# Tuning a minibinder against a polysaccharide deacetylase

The target is a polysaccharide deacetylase family protein from Cytophagales, possibly a single domain of it: MNKVLYLTFDDGPIPEVTPWVLEQLAGYNAKATFFCVGENVAKYPHIAAEIVKQGHGLANHTFNHLKGWQTPVADYVQNTALCQEQLNQFPALNTSRKLFRPPYGRISPAQAAILRKEYELIMWDVLTNDYDATLSPELCLEKAVEHTVEGSIIVFHDSLKAQRNMQFALPKFLAHFTAQGYTFEVL

The starting binder has 69 residues: MLTAEQRRRLLEHYEVWARYTRSPRQRRMFRDMLPIIRRVRDIEDLRRRRREWRERYGSVTHENPLDLI

Computed backbone of the complex, before any changes:
Amino acid sequence: MNKVLYLTFDDGPIPEVTPWVLEQLAGYNAKATFFCVGENVAKYPHIAAEIVKQGHGLANHTFNHLKGWQTPVADYVQNTALCQEQLNQFPALNTSRKLFRPPYGRISPAQAAILRKEYELIMWDVLTNDYDATLSPELCLEKAVEHTVEGSIIVFHDSLKAQRNMQFALPKFLAHFTAQGYTFEVL
Amino acid sequence: MLTAEQRRRLLEHYEVWARYTRSPRQRRMFRDMLPIIRRVRDIEDLRRRRREWRERYGSVTHENPLDLI
């Protein structure tokens, strides 16, 4: 029986919020994959280093959190490469796999065709919508739990915008699925 | 009324997801959306067909195609 879930965090690393996520994951012996904005990695390399040190995945979310549909192909590819340069400063769990998630889930066919040559493109199964202030924290958790099935890739955000909902939901999400025999692994 | 540009954007989106997602179940789910997008007549028809598609595949995806157009 393969009760595995893949937690992922977009938009970090940032002070306080990202370290708090790391503490929660450690408490459940859970591993996750962090799709980082390159600008944040450059600002907070010590937090990115801690992500890797604790056995989590460090992955690419462009340097400036670009919208693919509003960005020329060459600029999008270059921005992704700038992010990768920041990530390459840290030892990777698997140097043969480079993971990329497009910000907003928005990438053109031309962008994808180029990036897939170097990156594994990672979409998701469950978007928690933790960044949506119109959702109550309880509803955020309820929908995340309801939508999660074995093997799901789940998206939270280690960002200030998502902090209220994410900090409520993540510990309870971890507890709920751990109690049901699930493990949380890197992608 | 669903414009040709809106239809093209939706098709491109789901083609990318169907091609590059790693989950075989998710890949099948997104591939099934392509013929639906090709036949959809307007925004209301899209809402109805999306609801039917989600019921078939459960809550595997949270994406709302209306947010893409």
């Amino acid at each position: 029986m393969n009760k595995v879930l893949y937690l992922t965090f977009d938009d970090g690393p940032i002070p306080e919020v990202t370290p708090w996520v790391l503490e929660q994951l450690a408490g459940y012996n859970a591993k996750a994959t962090f799709f980082c904005v390159g600008e944040n990695v450059a600002k907070y390399p010590h937090i990115a280093a801690e992500i890797v040190k604790q056995g989590h995945g460090l992955a690419n979310h462009t340097f400036n959190h670009l919208k693919g549909w509003q960005t020329p192909v060459a600029d999008y590819v270059q921005n992704t490469a700038l992010c990768q340069e920041q990530l390459n400063q840290f030892p990777a769990l698997n140097t043969s796999r480079k993971l990329f998630r497009p910000p907003y889930g928005r990438i053109s066919p031309a962008q994808a065709a180029i990036l897939r040559k170097e990156y594994e493109l990672i979409m998701w199964d469950v978007l928690t919508n933790d960044y949506d202030a119109t959702l109550s924290p309880e509803l955020c958790l309820e929908k995340a739990v309801e939508h999660t099935v074995e093997g799901s890739i789940i998206v939270f955000h280690d960002s200030l915008k998502a902090q209220r909902n994410m900090q409520f939901a993540l510990p309870k999400f971890l507890a709920h699925f751990t109690a049901q025999g699930y493990t949380f692994e890197v992608l | 009324m669903l414009t040709a540009e809106q239809r093209r954007r939706l098709l491109e989106h789901y083609e990318v997801w169907a091609r590059y997602t790693r989950s075989p179940r998710q890949r099948r789910m997104f591939r099934d959306m392509l013929p639906i997008i090709r036949r959809v007549r307007d925004i209301e028809d899209l809402r109805r067909r999306r609801r039917e598609w989600r019921e078939r595949y459960g809550s595997v995806t949270h994406e709302n195609p209306l947010d893409l157009i």

The binder's first helix lies against target Trp69, Pro109, Ala112, Arg116, Leu121, Met123 and Trp124. Its second helix meets target Asp125, and its tail reaches target His147, Leu127, Arg106 and Trp69. All structures and binding effects here are computed estimates, untested by experiment.

Each mutant is built on and compared with the current lead, initially the starting binder. Residues belong to the binder unless labelled as the target's.

## The first helix and its neighbours

Do Arg9Glu and Val16Ala make the modelled binder stickier?

Result: No, it is predicted to be less sticky. In the current lead, Arg9 rests on target Trp69 and Val16 on target Pro109. Reversing one charge and shrinking a nonpolar side chain may undermine these contacts, but the mutant cannot be placed reliably.

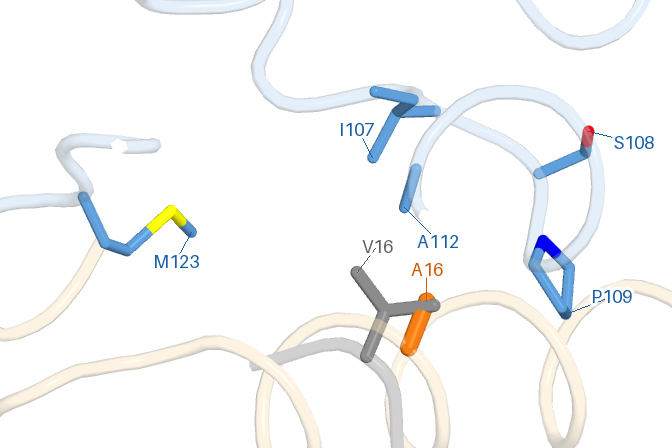
Val16Ala near target Pro109 and Ala112, with the old side chain gray, the new one orange and target residues blue. Each close-up shows one of several predicted models, with close polar atoms joined by dashes; the description keeps to bonds found in a majority of the models.

What do Val16His, Tyr20Val, Arg22Trp and Thr61Tyr do to predicted binding?

Result: They impair it severely. Tyr20 spans target Ala112, Arg116 and Leu121, which a short valine probably cannot do. The other substitutions add bulky rings, and with the mutant's placement uncertain, none can be singled out.

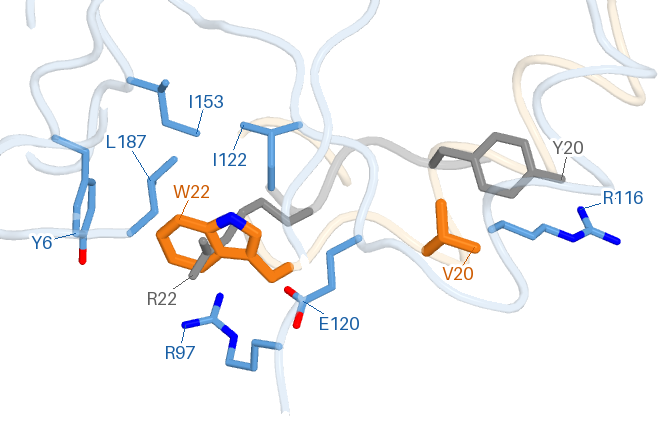
Arg22Trp and Tyr20Val near target Arg97, Arg116, Glu120 and Ile153.

Do Arg9Leu, Val16Phe, Arg22Lys and Gln26Tyr strengthen or weaken the modelled complex?

Result: They weaken it greatly, and again no dependable binding arrangement emerges. Phenylalanine may be too large for valine's place beside target Pro109, although three other interface residues change with it.

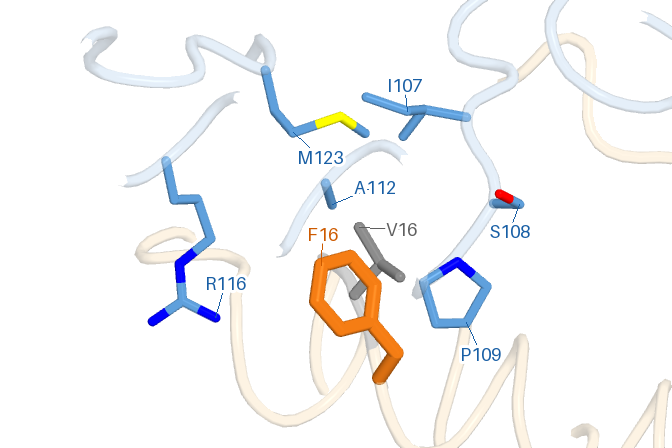
Val16Phe near target Ile107, Pro109, Ala112 and Met123.

## The second helix and the tail

Are Tyr20Trp and Gln26Asn bad news for predicted binding?

Result: No, the news is neutral. Trp20 keeps target Arg116 and Leu121 but no longer rests on target Ala112. The shorter Asn26 preserves the hydrogen bond to target Asp125. Tail hydrogen bonds from Ser59 to target His147 and from Asp67 to target Arg106 disappear without evident net cost.

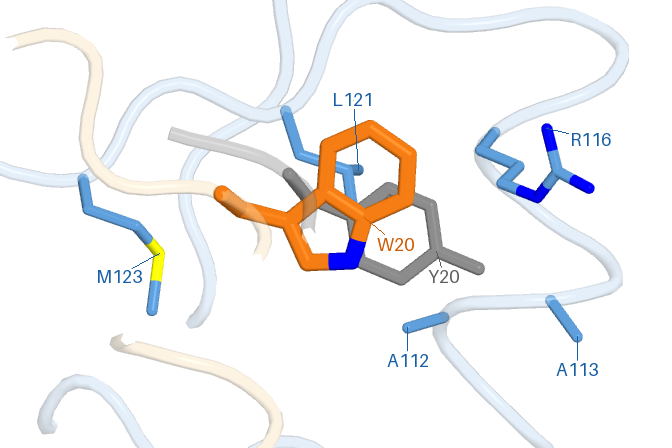
Tyr20Trp near target Ala112, Arg116 and Leu121.

Should the mutant with Gln26Ile and Leu68Phe be expected to bind worse than the current lead?

Result: No, it is predicted to bind about equally. Ile26 cannot hydrogen-bond to target Asp125 and only grazes it, suggesting that bond is dispensable. Phe68 lies against target Arg106, whereas leucine lay against target Trp69. The same two tail hydrogen bonds vanish.

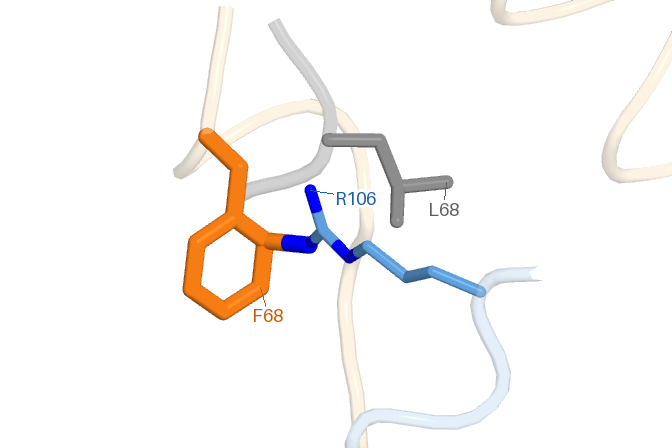
Leu68Phe near target Arg106, with the old binder laid onto the new pose.

Could Gln26Leu and Glu63Pro boost predicted affinity?

Result: Yes, they likely do, and this mutant becomes the current lead. Leu26 stays against target Asp125 without a hydrogen bond. Glu63 had no lasting contact, but Pro63 sits on target Trp124. Thr61 now nestles against target Leu127 and hydrogen-bonds to its backbone, and Ser59 gains a backbone hydrogen bond with target His147, though Asp67 loses its own to target Arg106. Proline is rigid and suits aromatic faces, so it may settle the tail, but its effect is not separated from leucine's.

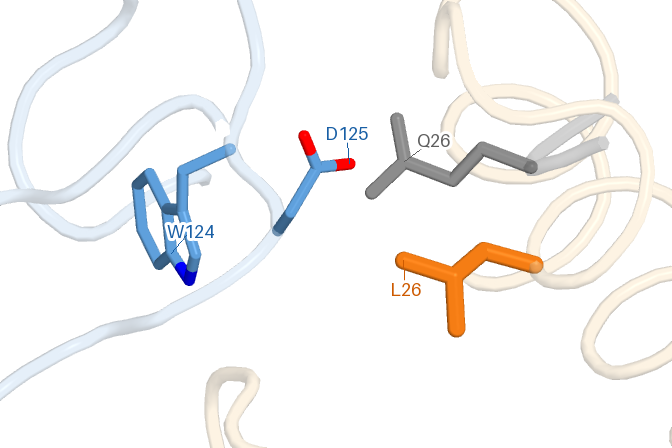
Gln26Leu near target Trp124 and Asp125.

Do His62Tyr and Pro63Ala make the modelled binder stickier?

Result: No, it is predicted to be less sticky. Tyr62 touches the target only lightly, as histidine did. Ala63 merely brushes target Tyr104 and Trp124, and the backbone hydrogen bond between Ser59 and target His147 goes. This fits a useful role for proline, without clearing tyrosine.

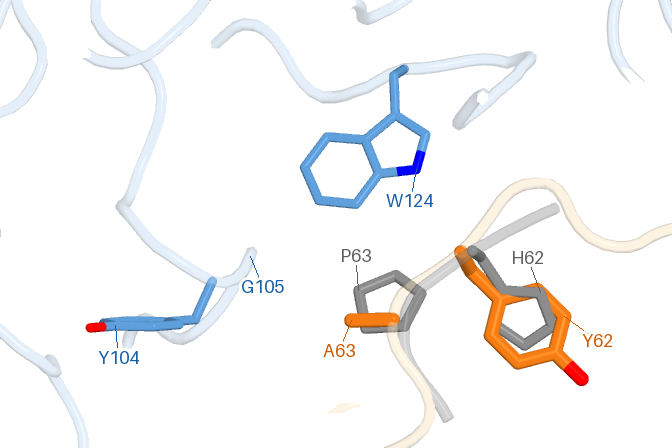
Pro63Ala and His62Tyr near target Tyr104, Gly105 and Trp124.

## The surfaces around target Pro109 and Arg106

What do Glu12Asp, Val16Ile, Leu26Met and Asn64Asp do to predicted binding?

Result: They enhance it, and all four pass into the current lead. Asp12 keeps target Pro109 and adds target Trp69. Ile16 trades valine's close fit on target Pro109 for light contact across target Ile107, Ser108, Pro109, Ala112 and Met123. Met26 stays on target Asp125, while Asp64 brings a negative charge near target Arg106. Meanwhile His13 leaves target Trp69 and Tyr20 leaves target Arg116. No single substitution can claim the gain.

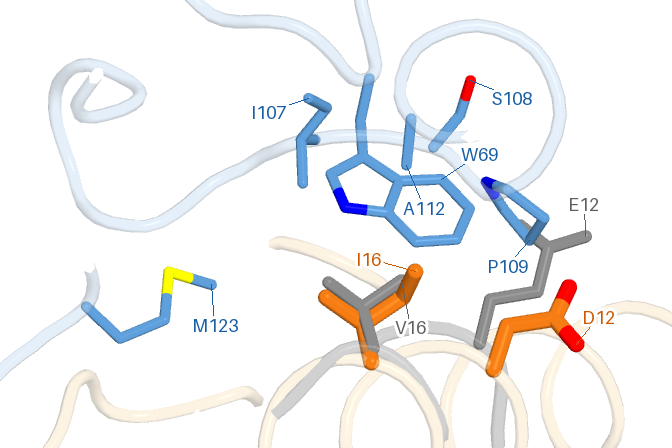
Val16Ile and Glu12Asp near target Trp69, Ile107, Pro109 and Met123.

Do Ile16Val, Thr21Asn, Asp67Glu and Leu68Trp strengthen or weaken the modelled complex?

Result: They weaken it. Val16 actually fits more closely against target Ile107, Pro109 and Ala112, and Asn21 still skims target Met123. Position 67 keeps the current lead's salt bridge to target Arg106, and position 68 its contacts with target Trp69 and Arg106. Asp12 loses target Trp69 and Ser59 its hydrogen bond, but other contacts return, leaving the cause unclear.

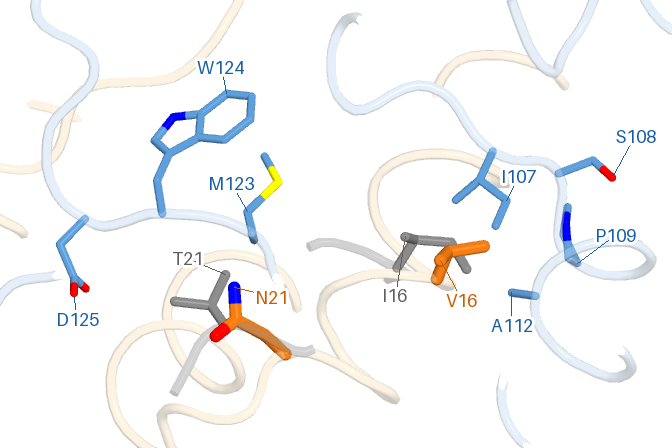
Ile16Val and Thr21Asn near target Ile107, Pro109, Met123 and Asp125.

Is Leu66Glu bad news for predicted binding?

Result: No, predicted binding rises, and this mutant takes over as the current lead. Neither side chain holds on to the target, so the benefit is probably indirect: glutamate may suit an exposed position better. Arg22 gains a salt bridge to target Glu120 while nearing the like-charged target Arg97. His13 replaces Asp12 on target Trp69, and Asp67 loses its salt bridge.

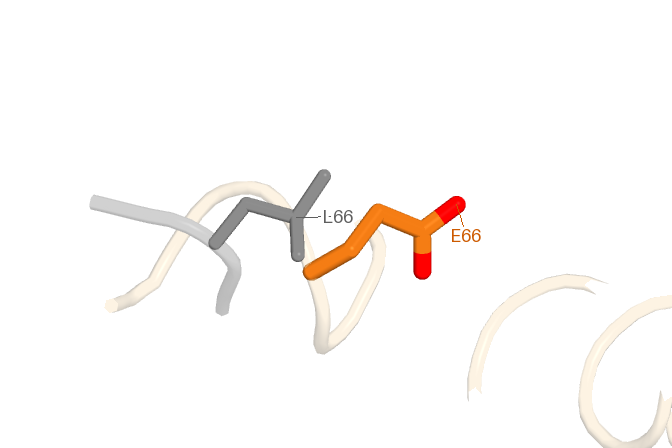
Leu66Glu, with the old binder laid onto the new pose and no target residue close enough to draw.

## Contacts from target Arg116 to His147

Should the Ser59Arg mutant be expected to bind worse than the current lead?

Result: No, about the same in the prediction. Arginine gives up serine's hydrogen bond to target His147 and only brushes target Glu146 and His147. That bond appears to be optional.

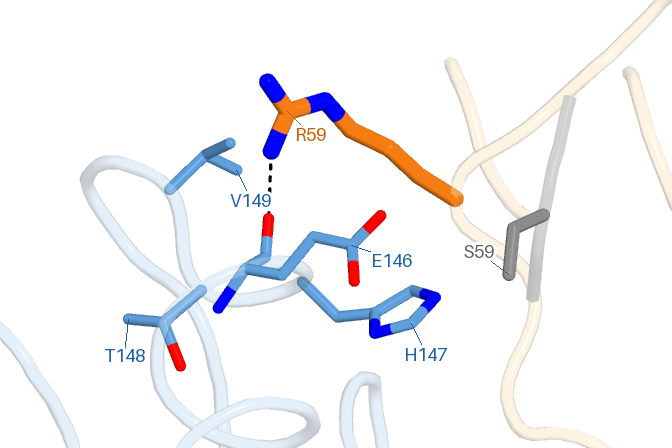
Ser59Arg near target Glu146 and His147.

Could Arg19Gln, Tyr20Trp, Arg22Ala and Ser59Asp boost predicted affinity?

Result: No, they likely reduce it sharply. Gln19 removes a like-charge pairing with target Arg116, but Trp20 loses target Ala112 and Met123, Ala22 forfeits the salt bridge to target Glu120, and Asp59 drops the hydrogen bond to target His147. Thr61 also loses a hydrogen bond to the backbone of target Asp125, and Pro63 slips off target Trp124. Since Trp20 was tolerated in another mutant, Arg22Ala is a reasonable suspect, though not an isolated one.

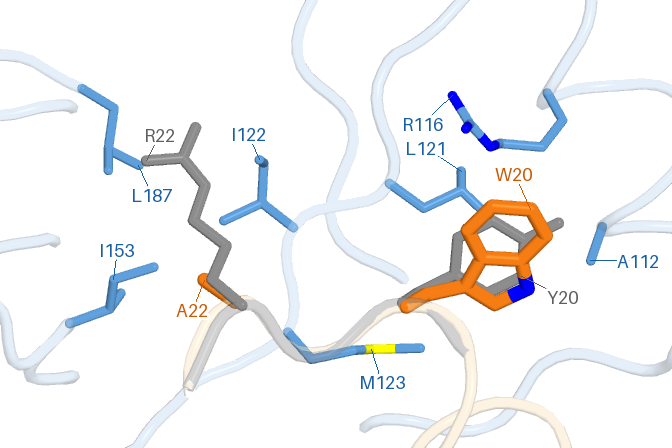
Tyr20Trp and Arg22Ala near target Arg116, Leu121, Met123 and Ile153.

Does Arg19Glu make the modelled binder stickier?

Result: No, it is predicted to be about equally sticky. A like-charge pairing with target Arg116 becomes a salt bridge, yet nothing is gained overall. Water may screen these charges, making either pairing unimportant.

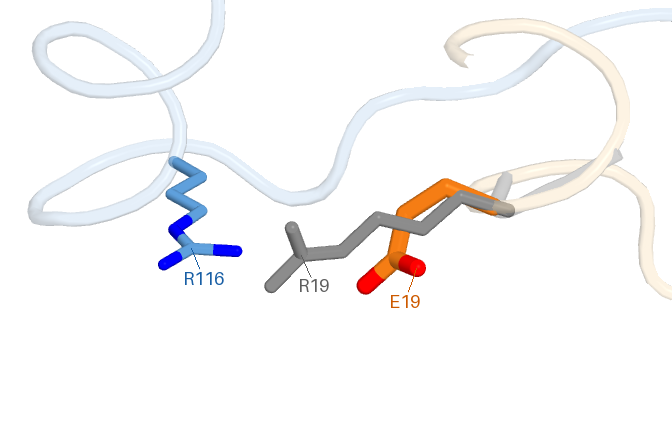
Arg19Glu beside target Arg116.

What does Pro65Ala do to predicted binding?

Result: It impairs it. Pro65 has no lasting target contact, and Ala65 just grazes target Arg106. Asp67 gains salt bridges to target Lys67 and Arg106, and Thr61 a backbone hydrogen bond to target Trp124, while His62 loses its seat on that tryptophan. Proline may help by holding the tail in shape, which the new bonds apparently cannot replace.

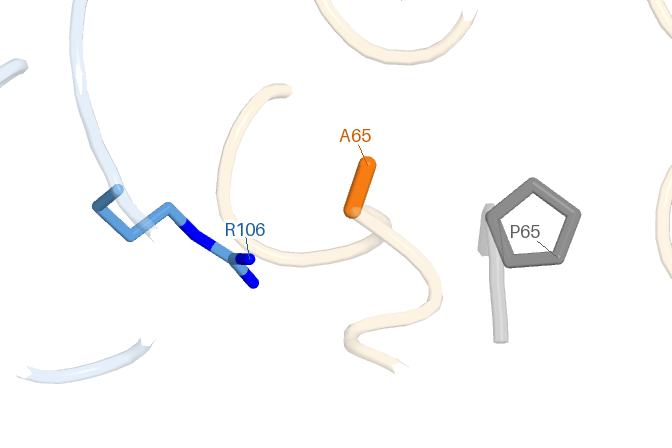
Pro65Ala near target Arg106, with the old binder laid onto the new pose.

Does Ser59Thr strengthen or weaken the modelled complex?

Result: It does neither. Threonine retains a hydroxyl and the hydrogen bond to target His147, and its extra methyl group seems to matter little.

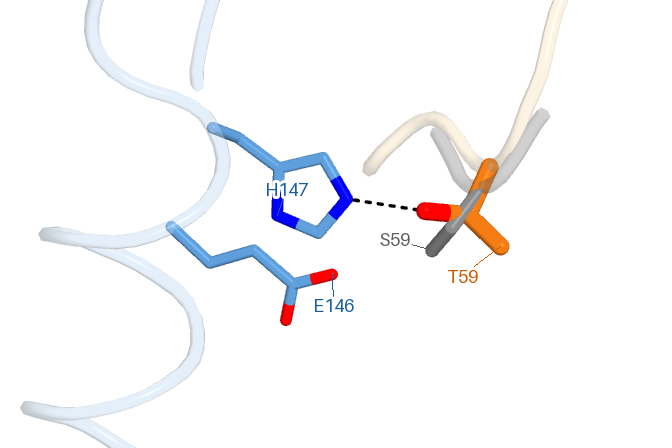
Ser59Thr near target Glu146 and His147.

Are Thr21Ile, Arg50Tyr, Ser59Pro and Thr61Asn bad news for predicted binding?

Result: Yes, predicted binding suffers. Ile21 makes only glancing contacts, and position 50, in the third helix, stays clear of the target. Pro59 cannot keep serine's hydrogen bond. Thr61 bonds to the backbones of both target Asp125 and Leu127, whereas Asn61 keeps only the latter bond, despite adding contact with target Val126.

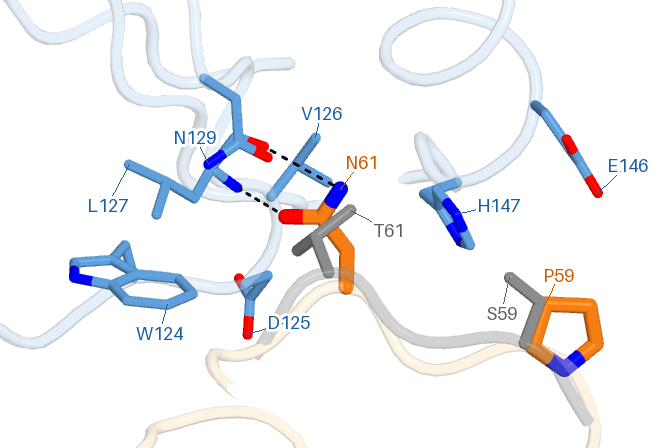
Thr61Asn and Ser59Pro near target Asp125, Val126, Leu127 and His147.

Should the mutant with Asp12Glu, Ser59Pro, Val60Ala and Thr61Asn be expected to bind worse than the current lead?

Result: Yes, it is predicted to bind worse. Glu12 stays on target Pro109, Pro59 rests on target His147 without a hydrogen bond, and Ala60 loses valine's faint contact there. Asn61 again misses the backbone of target Asp125. Arg22's salt bridge and Leu68's contact with target Trp69 also go. The recurrence of Pro59 and Asn61 casts suspicion on that pair without separating them.

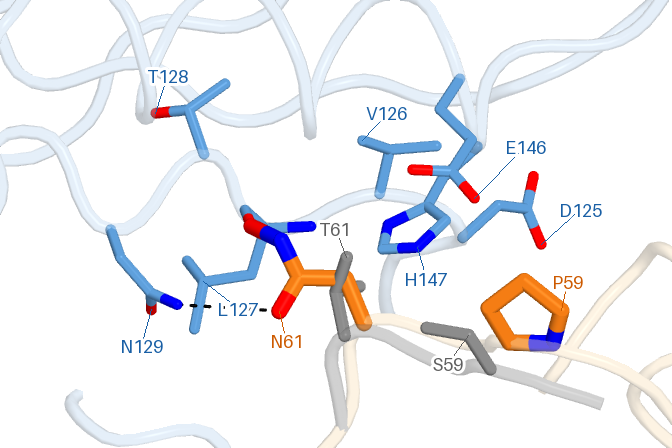
Thr61Asn and Ser59Pro near target Asp125, Leu127, Glu146 and His147.

## What the target wants

The best design overall is the Leu66Glu mutant: MLTAEQRRRLLDHYEIWARYTRSPRMRRMFRDMLPIIRRVRDIEDLRRRRREWRERYGSVTHPDPEDLI

Relative to the start, it carries Glu12Asp, Val16Ile, Gln26Met, Glu63Pro, Asn64Asp and Leu66Glu. It is predicted to bind far better, and its interface is modelled with confidence.

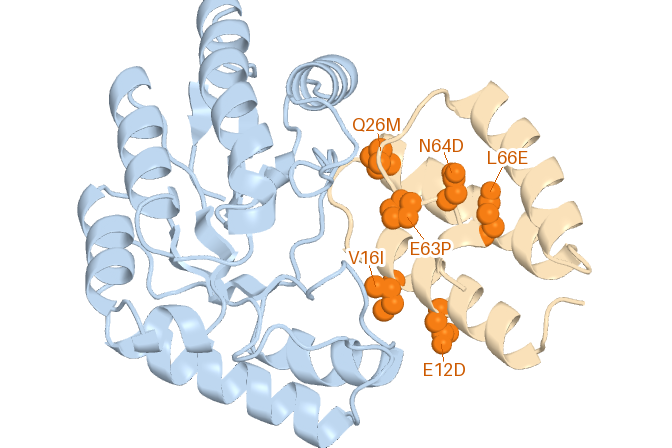
The final complex, with the target pale blue, the binder pale orange and side chains that differ from the start as orange spheres.

The predictions favor a first helix with Arg9 and His13 on target Trp69, Asp12 on target Pro109, and a medium, branched nonpolar residue at 16. Aromatic residues cover the adjoining surface: Trp17 lies on target Gly105, Met123 and Trp124, and Tyr20 on target Ala112, Arg116, Leu121 and Met123. Arg22 pairs with target Glu120, while position 26 can be nonpolar.

In the tail, the predictions favor Thr61 bonding to the target backbone, His62 and Pro63 on target Trp124, proline at 65, glutamate at 66 and Leu68 on target Trp69. Position 19 accepts either charge, and 59 accepts serine, threonine or arginine.

The clearest change to avoid is Pro65Ala. On evidence from combined substitutions only, the predictions also disfavor tiny or aromatic residues at 16, small ones at 20 or 22, alanine at 63, and Pro59 together with Asn61. An added salt bridge alone is no assurance of better predicted binding.